An antibody Fv against the transcription factor Pcc1

The target is Pcc1 from Asgard group archaea, possibly a single domain of the protein: MPIHKKQSGPIISCQANLELDFENSTTAQLVLEALLPESDSIPSDRAIATLSAKGSILSIDITASDLTALRASMNSYLAWASSCQRALELLDASP

The starting Fv is: VH: EVQLQQSGPELVQPGASVKISCKTSGYDFTKFYSHWVKQSHGKSLEWIGGINPKTGKTSYKQSFKDKATLTVDKSSSTAYMELNSLTSEDSAVYYCATMSFLYWGQGTLVTVSA VL: DILLTQSPAILSVSPGERVSFSCRASQSVLLNLHWFQQRINGSPRLLIEYADVPLSGIPSRFSGSGSGTDFTLTINSVESEDIADYYCQQLYRYPLTFGSGTKLEIK

Predicted structure:
């Protein structure tokens, strides 16, 4: 059996910050409010995200235990934010 | 070396309870959820629930909420699952797993005899 | 609950053939789909995480693909030690769920 543990101590921490510009603060805030419940219900113990909005910019700060989990978390938040923005654009274009 | 060592097989009567242990080593027990999975003979895998060993917070599949109880002992780095009111439908191999199912225990066979 | 449907239930192939396993989710799980191998009398072994990332030490003949609802595990040249059951799992939302599995047989 190969030795899996070769380092004592904690798993390496990885971080990313995603900044998404929604052109106005109303949209950024609405997307933030839609995503907050999702961030609290994710079953992964390998990535944690903190979300905030300032002006038209939504910030998503992700800390993960490895690069694979970081990539997966980033992809999830980008997909969710895109879906929220598309839904808001459909509502805004409605008569 | 990450290891999850489960307690040995159980032969029990209907109506009894059983408590299965999953002793862990080789990683920081408090940083990763412990999950439990049921596999009946010749059938698929079924997630029972998981527990955050740092906080003790649990999540269960609805069908197991009244059947299984998950606990941890941080001082011994051990996760536990208790199954109550056993019936023949509870006969299965039970696994513990951690680190998003990267590591699994060897399984514990529970046989509920008539 | 997110249902994972694996097809076919049994794959029977000759050594050296390319084989593909299908997993379909009842709703999008994005990339949160993982593949396991289980040999007879063994515990499940994680092969592919997050749809397309092989674990360290997994033979290069294994690969994963897909996103959303349709996922594929591929063995590009099957070997006799690949005889096993293969399961998909979503780690997207509670309750966590597994597919019913596909059994790989070698002729």
């Amino acid at each position: 059996m190969p030795i899996h543990k070769k380092q004592s101590g904690p798993i390496i921490s990885c971080q990313a910050n995603l900044e998404l510009d929604f052109e106005n603060s109303t949209t950024a805030q609405l997307v933030l409010e839609a995503l907050l419940p999702e961030s609290d219900s994710i079953p992964s113990d390998r990535a944690i995200a903190t979300l905030s909005a300032k002006g038209s910019i939504l910030s998503i700060d992700i800390t993960a235990s490895d690069l694979t989990a970081l990539r997966a978390s980033m992809n999830s938040y980008l997909a969710w934010a895109s879906s929220c923005q598309r839904a808001l654009e459909l509502l805004d274009a409605s008569p | 070396e990450v290891q999850l060592q489960q307690s040995g097989p159980e032969l029990v009567q209907p109506g009894a309870s059983v408590k299965i242990s999953c002793k862990t080593s080789g990683y920081d027990f408090t940083k990763f959820y412990s999950h439990w999975v049921k596999q009946s003979h010749g059938k698929s895998l079924e997630w029972i629930g998981g527990i955050n060993p740092k906080t003790g917070k649990t999540s269960y599949k609805q069908s197991f909420k009244d059947k299984a109880t998950l606990t941890v002992d941080k001082s011994s780095s051990t996760a536990y699952m208790e199954l109550n009111s056993l019936t023949s439908e509870d006969s299965a191999v039970y696994y513990c797993a951690t680190m998003s199912f990267l590591y699994w225990g060897q399984g514990t066979l529970v046989t509920v005899s008539a | 609950d997110i249902l994972l449907t694996q097809s076919p239930a049994i794959l029977s192939v000759s050594p050296g053939e390319r084989v593909s396993f299908s997993c379909r989710a009842s709703q999008s799980v994005l990339l949160n789909l993982h593949w396991f191998q289980q040999r007879i009398n063994g515990s499940p072994r994680l092969l592919i995480e997050y749809a397309d990332v092989p674990l360290s030490g997994i033979p290069s003949r294994f690969s994963g693909s897909g996103s959303g609802t349709d996922f594929t595990l591929t063995i590009n040249s099957v070997e006799s030690e690949d005889i096993a059951d293969y399961y998909c799992q979503q780690l997207y939302r509670y309750p966590l769920t597994f597919g019913s599995g596909t059994k790989l047989e070698i002729k």

The site on Pcc1 combines a loop, S41 to R46, with helical surface from E38, T68, R71, A72, N75, S76, A79 and W80. At the start, VH meets mainly D45 and R46, while VL covers the helical surface and also reaches the loop. Numbering is sequential along each chain, and target residues carry no VH or VL prefix. Every structure here is a model, and every outcome a prediction drawn from such models, not a measurement.

Trial 1. The VH K31W variant is predicted to bind about as strongly as the starting design, which remains the incumbent. This CDR-H1 lysine only grazes D45, so there may be little to lose. The tryptophan variant cannot be placed reliably.

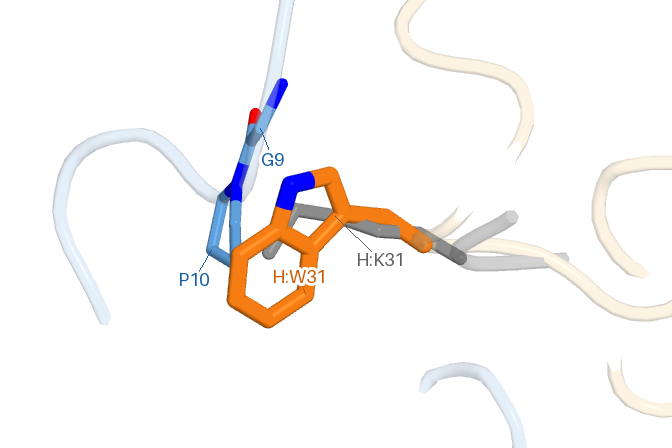
VH K31W near G9 and P10, with the old side chain gray, the new one orange and target residues blue. In every panel, a dashed line is a polar contact in that particular model; only those that persist from model to model count as bonds in the text.

Trial 2. VH S100G against the incumbent: the predicted advantage goes to the incumbent. In CDR-H3, the serine hydrogen-bonds to D45 and rests against R46. Glycine has no hydroxyl and loosens the backbone, either of which could matter, though its pose is too uncertain to say.

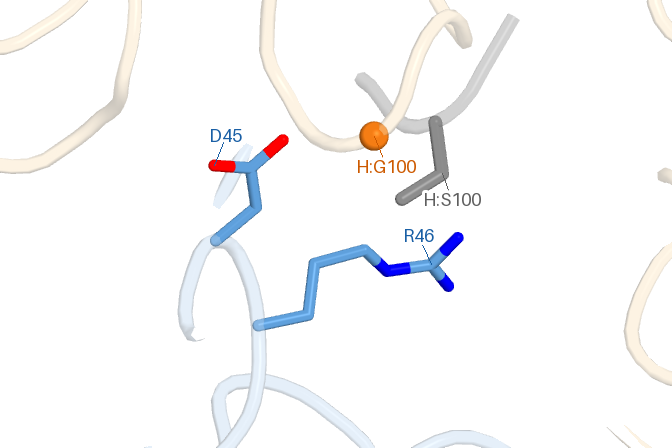
VH S100G beside D45 and R46.

Trial 3. Predicted affinity for the VH Y33W variant goes down. The CDR-H1 tyrosine lies against D45 and hydrogen-bonds to it through its backbone. Tryptophan could keep that bond in principle, and without a dependable model the loss is unexplained.

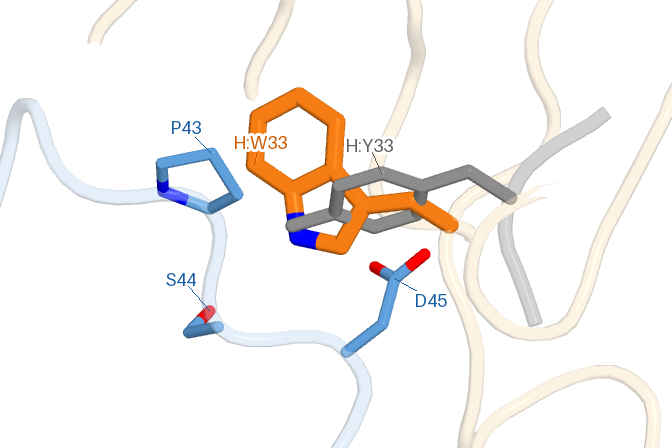
VH Y33W with P43, S44 and D45.

Trial 4. The Fv bearing VL Y92L is predicted to hold the target better than the incumbent, and replaces it. In CDR-L3, tyrosine both touches W80 and hydrogen-bonds to it, whereas leucine keeps only the packing. That bond is evidently dispensable, and a smaller aliphatic group may fit the indole more comfortably.

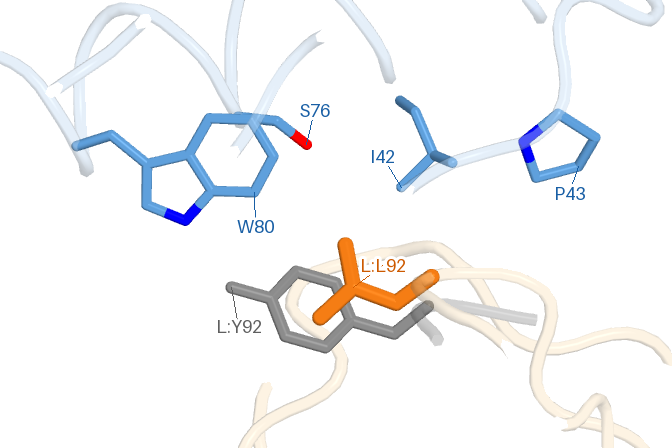
VL Y92L among I42, P43, S76 and W80.

Trial 5. The VL L31I variant is expected to bind about as well as the incumbent, and is not kept. The CDR-L1 leucine contacts N75. Isoleucine adds A72, and elsewhere VH F32 settles against I11, but these extra contacts bring no clear benefit.

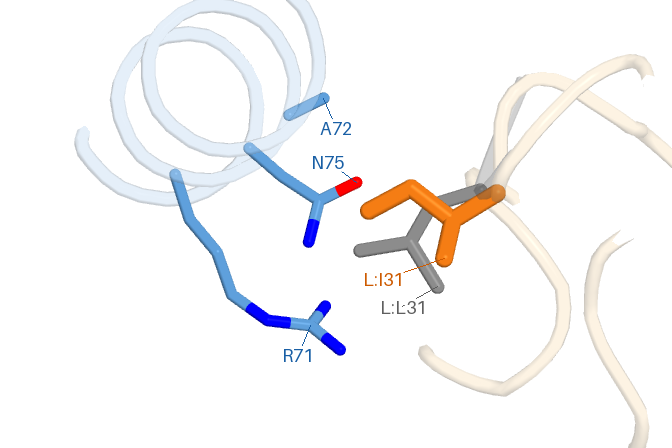
VL L31I facing R71, A72 and N75.

Trial 6. VL H34R against the incumbent: the prediction favors the incumbent by a wide margin. This histidine, at the end of CDR-L1, has no stable contact with the target, and the variant has no trustworthy pose. Arginine might bring positive charge too near R46, or disturb the Fv's own packing.

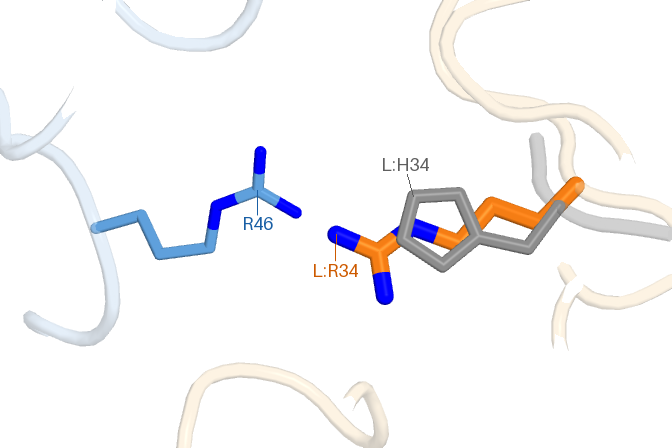
VL H34R near R46, with the variant superposed on the earlier design's pose.

Trial 7. Predicted affinity for the VL D52S variant falls sharply. The CDR-L2 aspartate forms a salt bridge with R71, which a neutral serine cannot reproduce. The variant's placement is unresolved, but losing that charge pair is the natural explanation.

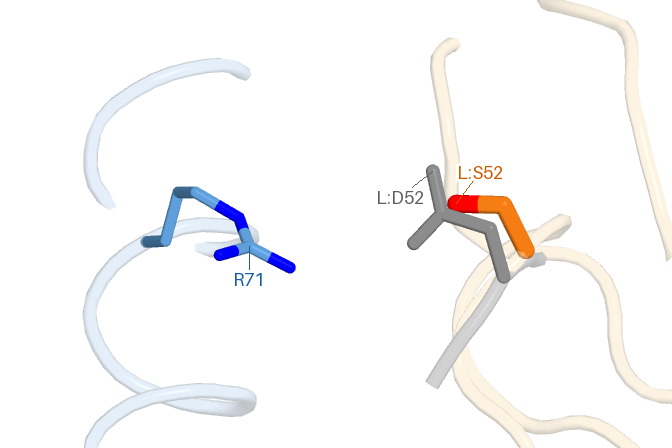
VL D52S opposite R71.

Trial 8. The Fv bearing VL Y94L is expected to hold the target less well than the incumbent. This CDR-L3 tyrosine sits against P43. Aromatic rings make good partners for proline, and leucine may be a poor substitute, although the model cannot show where it lies.

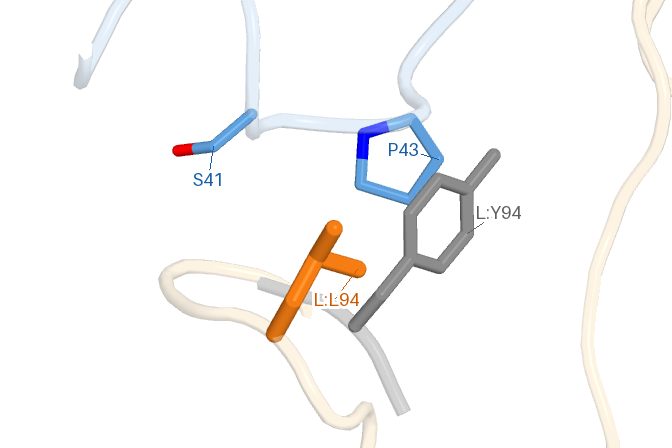
VL Y94L with S41 and P43.

Trial 9. VH Y33W, now in the VL L92 background, is predicted to bind about as strongly as the incumbent, which stays. Here tyrosine touches P43 as well as D45. Tryptophan loses P43 but keeps the packing and backbone bond to D45. In neither background does the larger ring help.

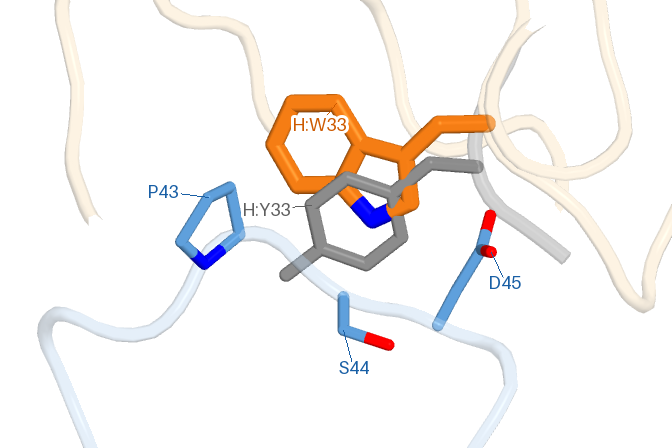
VH Y33W alongside P43, S44 and D45.

Trial 10. VL D52M with VL Y94R against the incumbent: a large predicted advantage to the incumbent. The pair removes both the carboxylate that meets R71 and the ring on P43, and no convincing pose emerges. Each position has already suffered from a single change, so both may contribute.

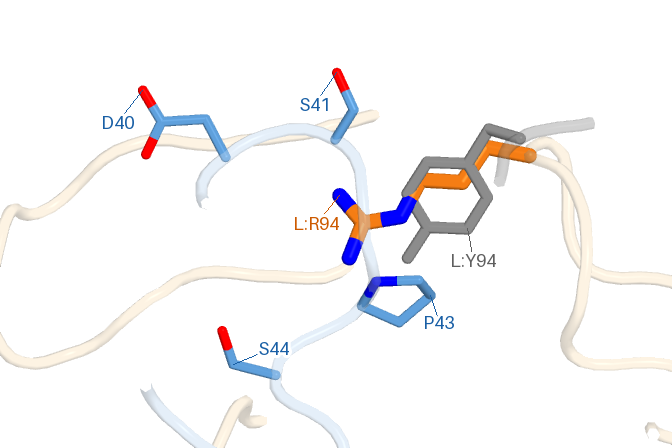
VL Y94R near D40, S41, P43 and S44.

Trial 11. Predicted affinity for the VH S100A variant drops steeply. In this incumbent the serine only brushes D45 and R46, so its contacts hardly explain the size of the loss, and the alanine model is inconclusive. Together with glycine, it suggests that the position needs a polar group.

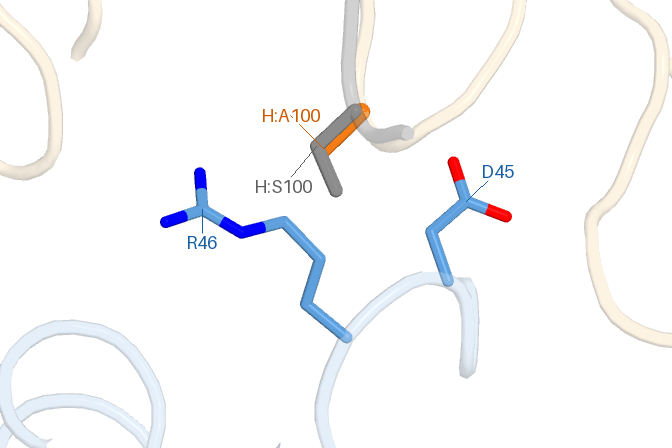
VH S100A next to D45 and R46.

Trial 12. The Fv bearing VL L30R and VL Y94R is predicted to hold the target far less well than the incumbent. The CDR-L1 leucine lies on S76 and A79, and the tyrosine on P43. Neither patch offers an obvious partner for a positive charge, but the pose is uncertain and the two effects cannot be separated.

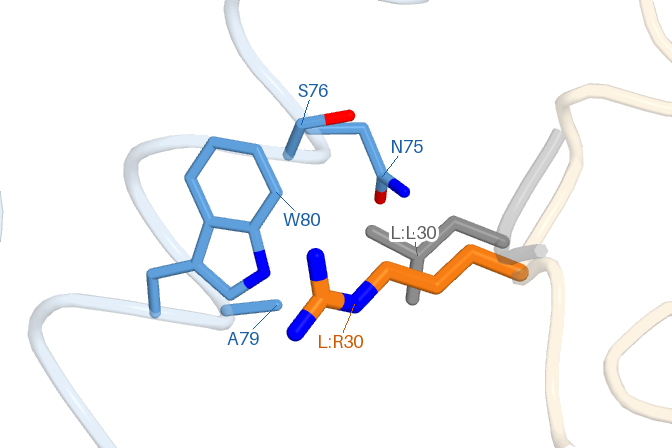
VL L30R by N75, S76, A79 and W80, with the variant overlaid on the earlier design's pose.

Trial 13. The variant with VH Y33S and VH S100E is predicted to bind more strongly, and becomes the incumbent. VH S33 gives up the ring's packing on P43 and D45, keeps the backbone bond and adds a side-chain hydrogen bond to D45. Where serine scarcely reached the loop, VH E100 lies along S44 and R46, hydrogen-bonds to S44 and the backbone of D45 and R46, and salt-bridges R46. Elsewhere, a close approach between VL E49 and the like-charged D66 disappears, as do the contacts of VL Y50 with A69 and VL L92 with W80. Better polar pairing with the loop is a plausible cause, but the credit belongs to the pair.

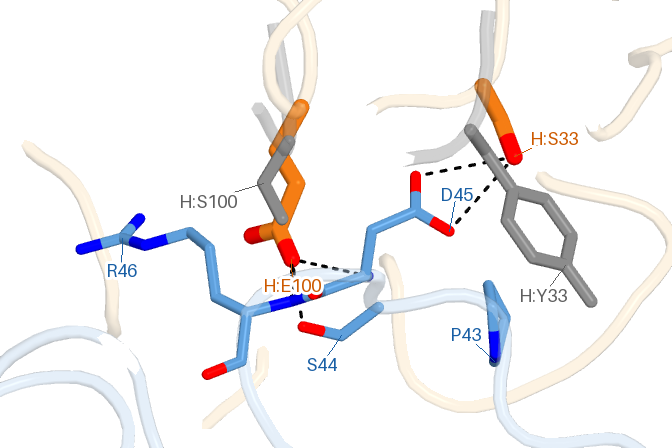
VH S100E and VH Y33S against P43, S44, D45 and R46.

Trial 14. VL L30I against the incumbent: a large predicted advantage to the variant, which takes over. Leucine here touches S76, A79 and W80. Isoleucine keeps these and adds N75, while VL L92 regains W80. Since the two side chains are isomers, the gain presumably comes from shape, with the beta branch fitting the helix more closely.

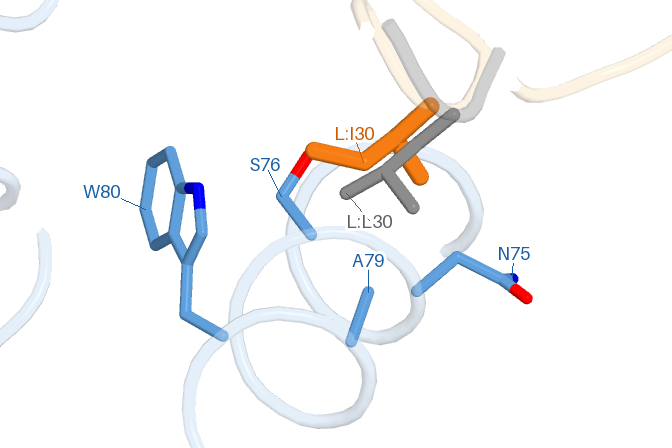
VL L30I on N75, S76, A79 and W80.

Trial 15. Predicted affinity for the VL E49P variant goes down heavily. Although a framework residue, this glutamate salt-bridges R46 and touches T68. Proline removes the charge and may distort the backbone leading into CDR-L2. With no reliable pose, either could be responsible.

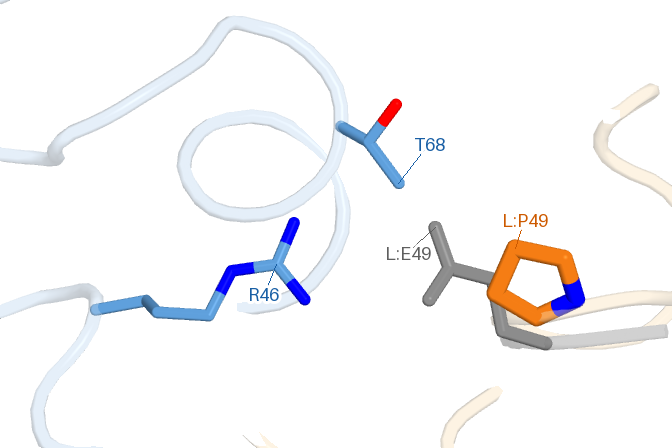
VL E49P with R46 and T68.

Trial 16. The Fv bearing VL L31Y is expected to hold the target less well than the incumbent. Leucine now reaches both R71 and N75, whereas tyrosine keeps only N75. Given that isoleucine was tolerated, this spot seems to suit a compact aliphatic group better than a ring.

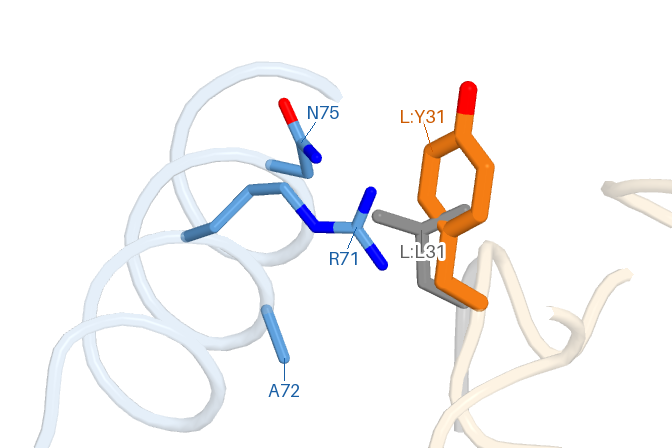
VL L31Y near R71, A72 and N75.

Trial 17. The variant with VH E100H and VL I30Y is expected to bind far less strongly. Histidine removes the carboxylate that engages S44 to R46, and tyrosine puts a bulky ring where isoleucine fits against N75, S76, A79 and W80. The complex is poorly defined, and either change could account for the loss.

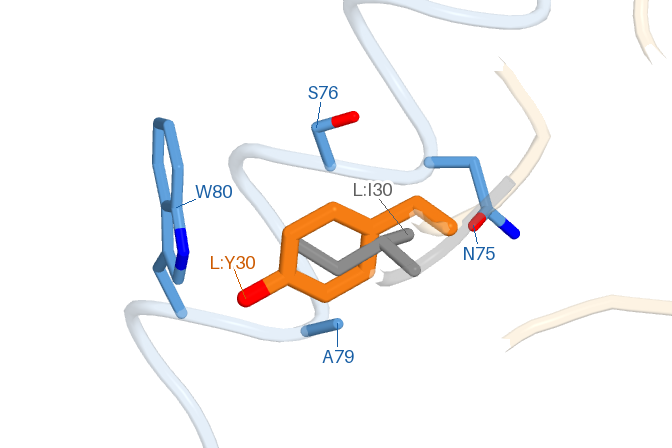
VL I30Y beside N75, S76, A79 and W80.

Trial 18. VL N32D with VL Y50L against the incumbent: the prediction strongly favors the incumbent. The CDR-L1 asparagine hydrogen-bonds to S76, and the CDR-L2 tyrosine covers T68 and A72. Aspartate cannot donate a side-chain hydrogen bond, and leucine offers less flat surface. The variant cannot be positioned with confidence, nor the blame divided.

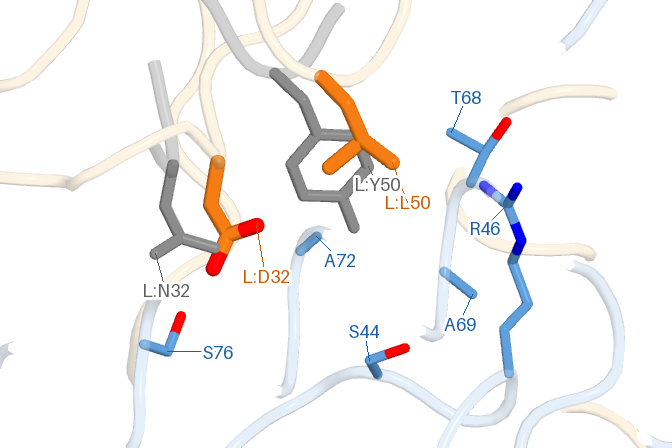
VL Y50L and VL N32D with S44, R46, T68, A69, A72 and S76.

The best design is that of trial 14, carrying VH Y33S, VH S100E, VL L30I and VL Y92L. It is predicted to bind far better than the start, with moderate confidence in its modelled interface.

Its sequence is: VH: EVQLQQSGPELVQPGASVKISCKTSGYDFTKFSSHWVKQSHGKSLEWIGGINPKTGKTSYKQSFKDKATLTVDKSSSTAYMELNSLTSEDSAVYYCATMEFLYWGQGTLVTVSA VL: DILLTQSPAILSVSPGERVSFSCRASQSVILNLHWFQQRINGSPRLLIEYADVPLSGIPSRFSGSGSGTDFTLTINSVESEDIADYYCQQLLRYPLTFGSGTKLEIK

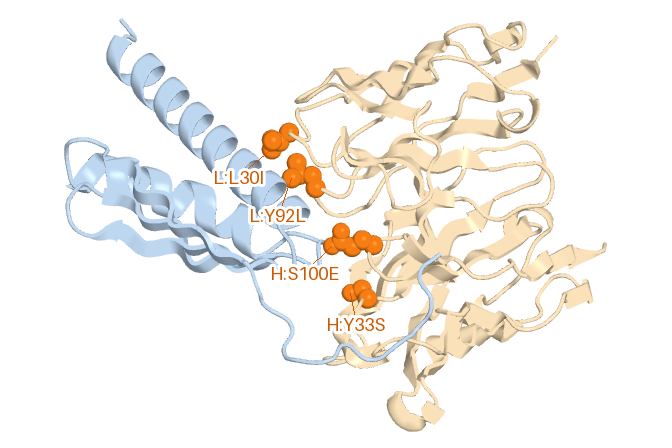
The final complex, with the target pale blue, the Fv pale orange and side chains that differ from the start as orange spheres.

What does Pcc1 want from a binder? At the S44 to R46 loop, the predictions favor polar partners: glutamate at VH 100 together with serine at VH 33. They also favor keeping the acids VL E49 and VL D52 opposite R46 and R71. VL R93 pairs with E38, though it is never varied.

On the helix, the models prefer medium-sized aliphatic side chains: isoleucine at VL 30, leucine or isoleucine at VL 31, and leucine at VL 92 against W80. Tyrosine is favored at VL 94, which shares P43 with VL L96. VL N32 and VL Y50 are worth retaining, although the evidence concerns only the pair.

The predictions argue against removing those acids, placing glycine or alanine at VH 100, or putting tyrosine at VL 31 or arginine at VL 34. Arginine or tyrosine at VL 30 and arginine at VL 94 are suspect too, but appear only in double changes. Tryptophan in CDR-H1 brings no predicted gain. Overall, matched charge and close fit appear to count for more here than bulk.